Client: The target is a TF-B3 domain-containing protein from Paniceae, possibly just one domain of it: MASLKNASSRAQGVYVIGPPAWLKKEISTRMIKICISFPAAFCNAIGLREACTVTLKTSLSSTSSWQVRVLPYKDTSHQVGSGWKSFCEENLIKEGDLCTFNVIEMMLWHVIIDRC

The starting minibinder is: SEREERRRREAELRSAARRFRRSGSAEDLDRTIFLAFPFWGRFAGTEYAPEVERAARKEAREVVREQSSQ

The predicted pose of the binder on its target:
């Protein structure tokens, strides 16, 4: 069950529902070019049950943030749509990088980027 | 002891947050979030989890707010 803590394959990542909630993913070319998805159990547990806008921040800029749309996709996942590509481009995210999404508040996440 | 380890790690988190408040550096911010979130996950499922979560969330919220207000 993915409700508490889940050691998973590289593609799915590892997450803790928490609190505090966080999810780590190894970034693939498909994630950058198309979309990244999060387990529905993770999103539901933190309160994201419907389409919403989440603010992403990184330590790389004190003034920049990225609004990304997070949408339910089939019953098993949520997809990050609008905004994700800009986030990757402006933060120079490449295939192989590890991104840790730390849920500061439901709609405010801090992303730690570990470069490959 | 587990209690002593928890105190040490909590002190480490507070120290990292103070360092960020002085430096404003990206490395110190990420270190603080790293200590607050993925690192502290080691106490998940223990009787200390609620207290660790509260401390971690407090420090993480504070440093993120301080970054945004610079």

Consultant: Every structure and binding effect discussed here is computed rather than measured.

Client: Does R65E leave the binder's affinity intact?

Consultant: Predicted affinity actually increases, so this becomes the template. In binder helix 3, Arg65 grazes the target's Glu105, whereas Glu65 grazes Leu108. Neither contact explains much, but the fit shifts elsewhere. The binder's Trp40, Arg57 and Ala60 gain contact with the target's Pro19, Glu105 and Ile104 respectively, while its Phe37 leaves Ala21, Pro38 leaves Trp22 and Glu53 leaves Pro19.

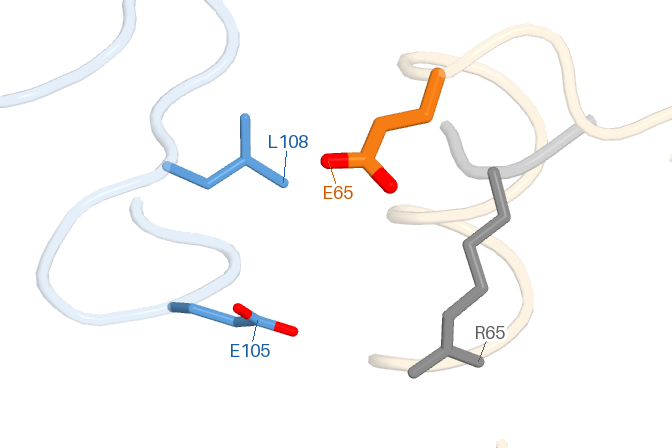
R65E near the target's Glu105 and Leu108, with the old side chain gray, the new one orange and target residues blue. Only one of the repeated predictions is pictured each time, with dashes for its possible hydrogen bonds; only those that persist from model to model count as bonds in the text.

Client: Evaluate A26P: better binder, worse or equivalent?

Consultant: Worse, by prediction. Alanine and proline both rest against the target's Ser59 from the start of helix 2, so the local contact offers no explanation. Further off, the binder's Arg57, Ala60 and Val64 lose the target's Glu105, Ile104 and His110 respectively.

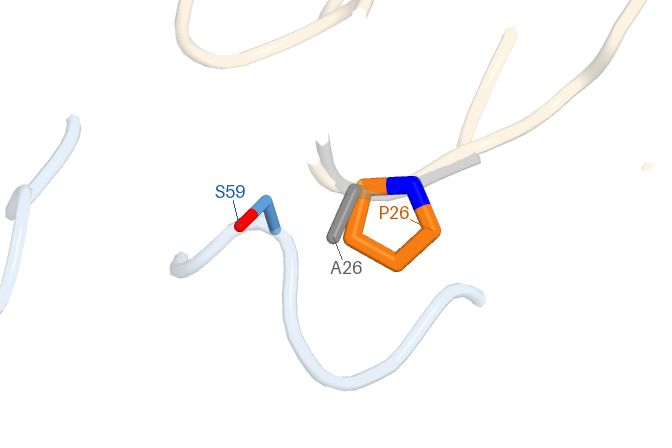
A26P beside the target's Ser59.

Client: Would W40L bind any differently from the template?

Consultant: Yes, it is expected to bind far more weakly. Trp40, in helix 2, covers the target's Pro19 and Pro20, while leucine reaches only Pro20. Prolines stack well against aromatic rings, so the broad indole probably suits this loop better. Helix 3 also loses the same contacts as in the previous step.

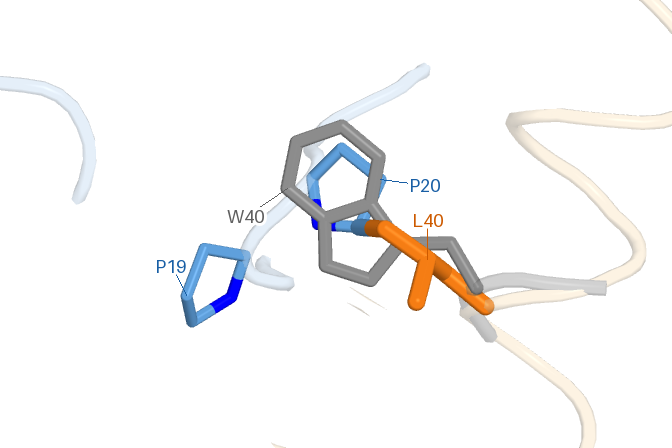
W40L with the target's Pro19 and Pro20, the old binder overlaid on the new pose.

Client: Rate A26L with A44G as positive, negative or null for affinity.

Consultant: Strongly negative in the prediction, with no reliable placement of the binder. Ala26 lies against the target's Ser59, and Ala44, in a binder loop, brushes Met1 and Pro19. Leucine may crowd the first site, or glycine may loosen the loop; this step cannot separate them.

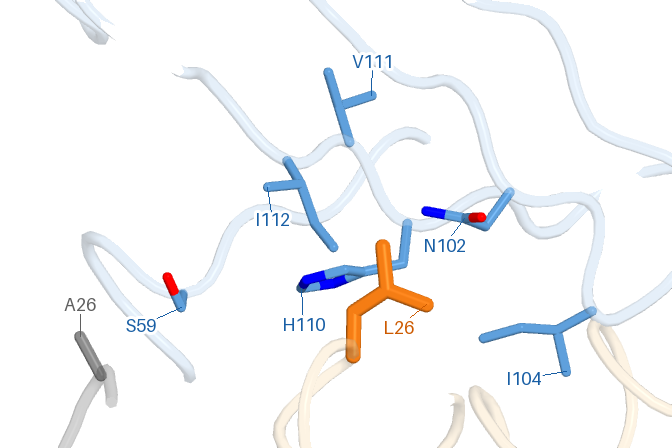
A26L overlaid on the earlier pose, near the target's Ser59, His110 and Ile112.

Client: Gain, loss or no change from F37Y?

Consultant: A large predicted loss. Phe37, in helix 2, nestles among the target's Pro20, Asn102, Val103 and Ile104. Tyrosine keeps these, adds Ala21 and Trp22, and hydrogen-bonds to Trp22 and the Val103 backbone. However, the binder's Arg57 and Ala60 come away from the target's Ile104, and Arg57 from Glu105 too. Accommodating the hydroxyl may disturb the wider fit.

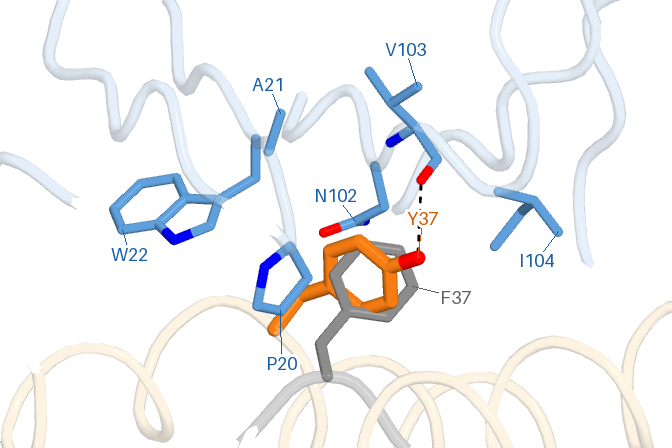
F37Y among the target's Pro20, Ala21, Trp22, Asn102, Val103 and Ile104.

Client: Do F34R and Q67F together leave affinity intact?

Consultant: Computed affinity rises, and both join R65E in the template. In helix 2, Arg34 keeps phenylalanine's contact with the target's Ile112 and adds a salt bridge to Asp114. In helix 3, Gln67 has no persistent partner, whereas Phe67 lies across the target's Ser59, Ser61 and Ser62. Either the charge pair or the added surface could account for the gain.

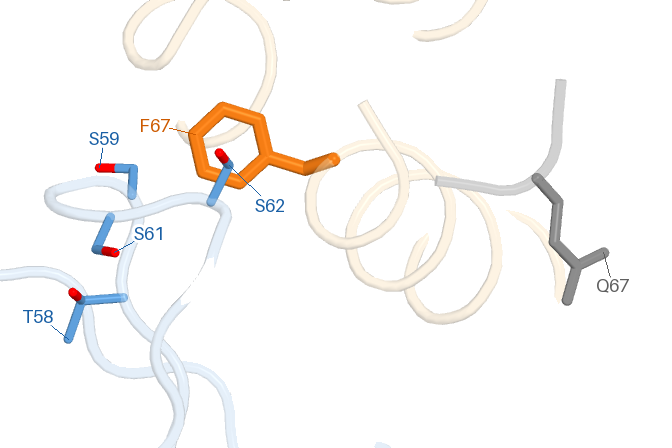
Q67F with the target's Thr58, Ser59, Ser61 and Ser62, the old binder overlaid on the new pose.

Client: How would you judge F39K: better, worse or equivalent?

Consultant: Far worse, according to the prediction, which finds no dependable binding arrangement. Phe39, in helix 2, has no lasting contact with the target, so the interface doesn't explain this. The ring may support the binder's own core, where a charged lysine would fit poorly.

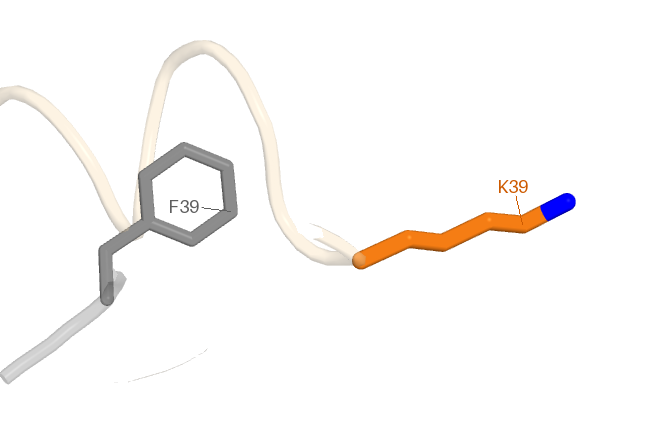
F39K overlaid on the earlier pose, with no target residue close enough to draw.

Client: Would R19Q change how the binder holds the target?

Consultant: No, predicted binding is essentially the same, and the template stays. Neither arginine nor glutamine at this helix 1 position engages the target, so the charge seems dispensable.

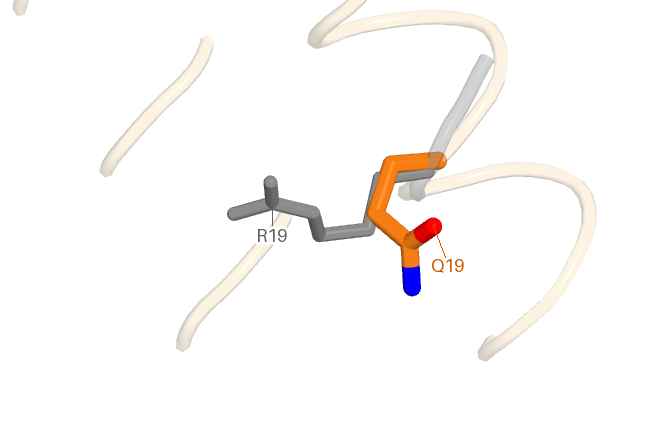
R19Q, with no target residue close enough to draw.

Client: Is A26P with E53I positive, negative or null?

Consultant: Negative, most likely, going by the prediction. Pro26 meets the target's Ser59 as alanine does. In helix 3, Glu53 has no regular partner, and isoleucine only skims the target's Pro19. Meanwhile the binder's Arg57 and Ala60 lose the target's Ile104, and Val64 loses Lys57. A26P alone scores worse on an earlier template, so isoleucine need not be responsible.

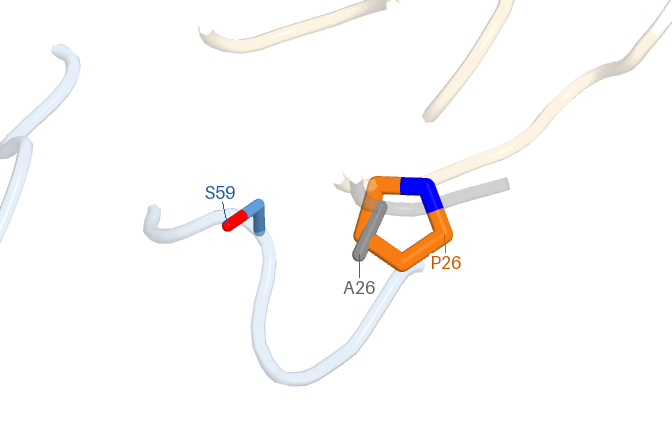
A26P next to the target's Ser59.

Client: Gain, loss or no change from E4A?

Consultant: No appreciable change is predicted, so it isn't carried forward. This position lies near the start of helix 1, where neither glutamate nor alanine makes sustained contact with the target.

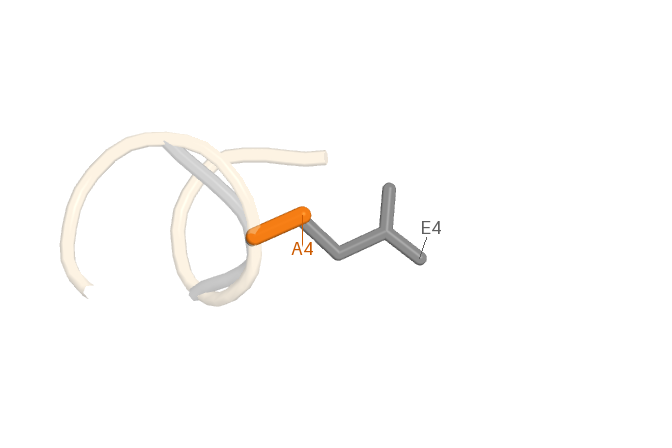
E4A, with no target residue near enough to show.

Client: Does affinity stay intact with A26P and E27A?

Consultant: Yes, modelled affinity is about the same, and the template is kept. Pro26 again preserves the contact with the target's Ser59, while neighbouring position 27 stays clear of the target with either side chain. Proline's cost thus appears to depend on context. Ala27 may offset it, though the contacts don't show how.

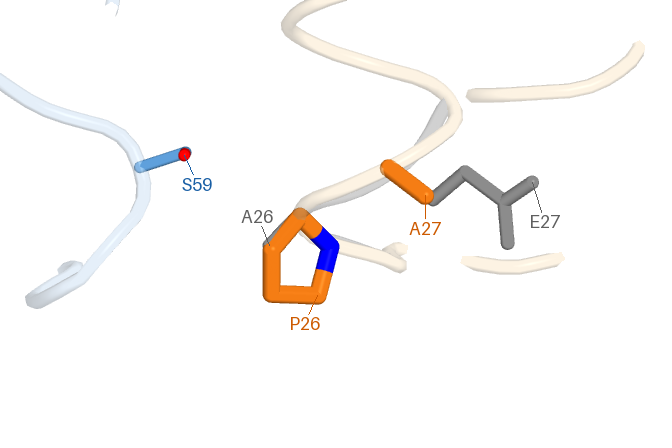
A26P and E27A near the target's Ser59.

Client: Evaluate F67W: better, worse or equivalent?

Consultant: A worse binder, as predicted. Tryptophan covers the same target serines as phenylalanine and adds hydrogen bonds to the backbones of Thr58 and Ser61. Yet the binder's Arg57 and Ala60 lose the target's Ile104, and Val64 loses Lys57. The larger ring may fit the loop at the expense of the rest of helix 3.

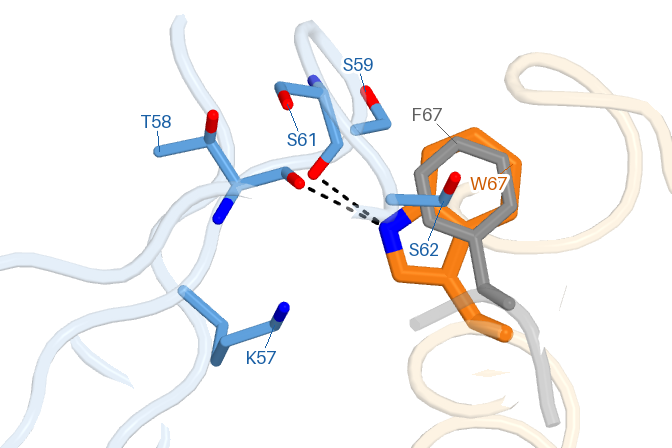
F67W beside the target's Lys57, Thr58, Ser59, Ser61 and Ser62.

Client: Would L29M with G41P bind differently from the template?

Consultant: Yes, far more weakly in the prediction. Both are in helix 2. Methionine retains leucine's contacts with the target's Ser59 and His110, while proline loses glycine's light touch on Pro19 and Pro20. The binder's Trp40 also slips off Pro19, which Glu53 now meets, and Ala60 leaves the target's Ile104. Proline distorting the helix is plausible, but neither substitution is tested alone.

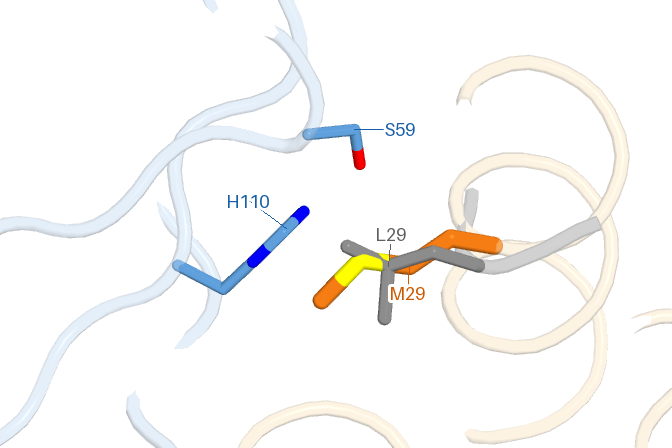
L29M against the target's Ser59 and His110.

Client: Rate D30R with R34L: positive, negative or null?

Consultant: Very negative, by computation, and no trustworthy pose emerges. The binder's Asp30 hydrogen-bonds to the target's Ser59 and His110 and touches Ile112, while Arg34 pairs with Asp114. Arginine cannot accept hydrogen bonds as aspartate does, and leucine cannot form a salt bridge. Since earlier templates manage with Phe34, I suspect position 30 more, though it isn't isolated.

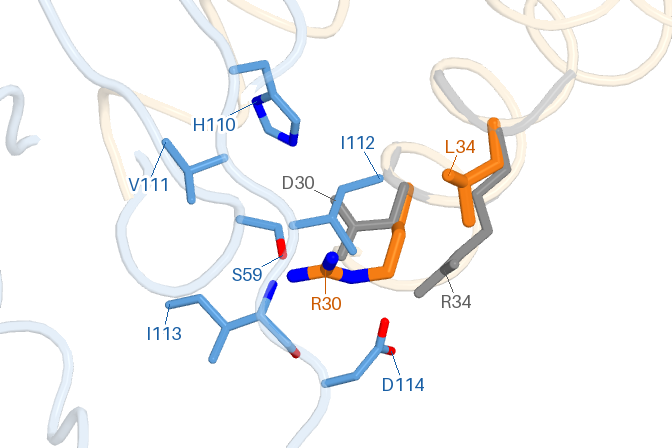
D30R and R34L overlaid on the earlier pose, near the target's Ser59, His110, Ile112 and Asp114.

Client: Gain, loss or no change from D30A with F37M?

Consultant: A large computed loss, again without a credible pose. Alanine lacks the carboxylate with which Asp30 bonds to the target's Ser59 and His110. Flexible methionine replaces the flat ring seated among the target's Pro20, Trp22, Asn102, Val103 and Ile104. Either could be enough to undo the interface.

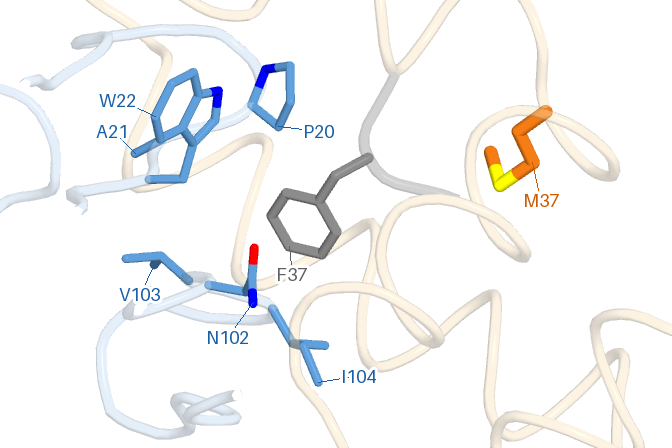
F37M overlaid on the earlier pose, among the target's Pro20, Trp22, Asn102, Val103 and Ile104.

Client: Do F37W and W40Y leave affinity intact?

Consultant: No, predicted affinity drops sharply. Trp37 keeps phenylalanine's partners and hydrogen-bonds to the target's Ala21 backbone, and Tyr40 still covers Pro19 and Pro20. But the binder's Arg57 and Ala60 lose the target's Ile104, and Val64 loses Lys57. As with F37Y, a bigger ring at 37 may unseat helix 3, although Tyr40 could contribute.

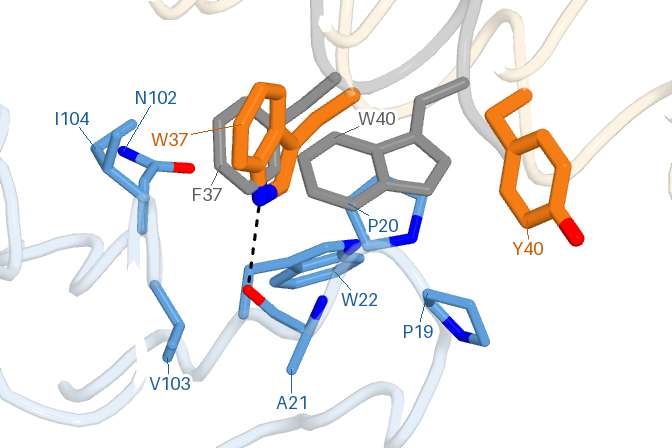
F37W and W40Y with the target's Pro19, Pro20, Ala21, Trp22 and Ile104.

Client: Which design comes out best?

Consultant: The one carrying R65E, F34R and Q67F, which has a confidently modelled interface and is predicted to bind far better than the start: SEREERRRREAELRSAARRFRRSGSAEDLDRTIRLAFPFWGRFAGTEYAPEVERAARKEAREVVEEFSSQ

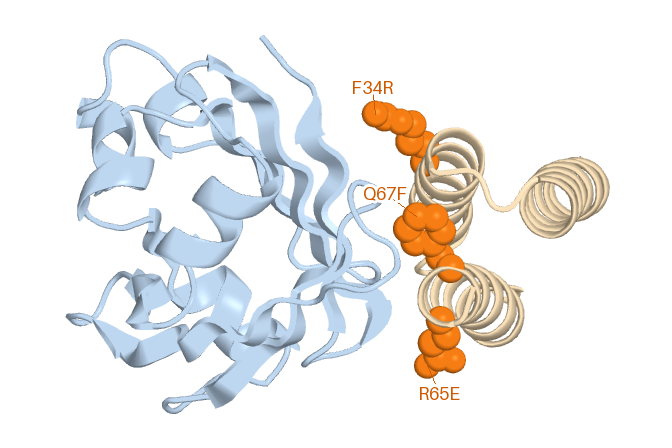
The final complex, with the target pale blue, the binder pale orange and side chains differing from the start as orange spheres.

Client: What does this target want from a binder?

Consultant: The predictions favor a helix 2 with phenylalanine at 37, between the target's Trp22 and Ile104, and tryptophan at 40 over Pro19 and Pro20. Aliphatic Leu29 and Ile33 cover the target's His110, with small Ala26 beside Ser59. Aspartate at 30 supplies hydrogen bonds and arginine at 34 meets the target's Asp114, though neither is tested alone.

On helix 3, they favor Ala60 and Val64 against the target's Ile104, Arg57 and Arg61 by Glu105, glutamate at 65, and phenylalanine at 67 on the serine loop.

They disfavor larger rings at 37 or 67, leucine at 40, lysine at 39 and, less certainly, proline at 41 or replacing Asp30. Above all, avoid buying a local hydrogen bond at the cost of helix 3's contact with the target's Ile104.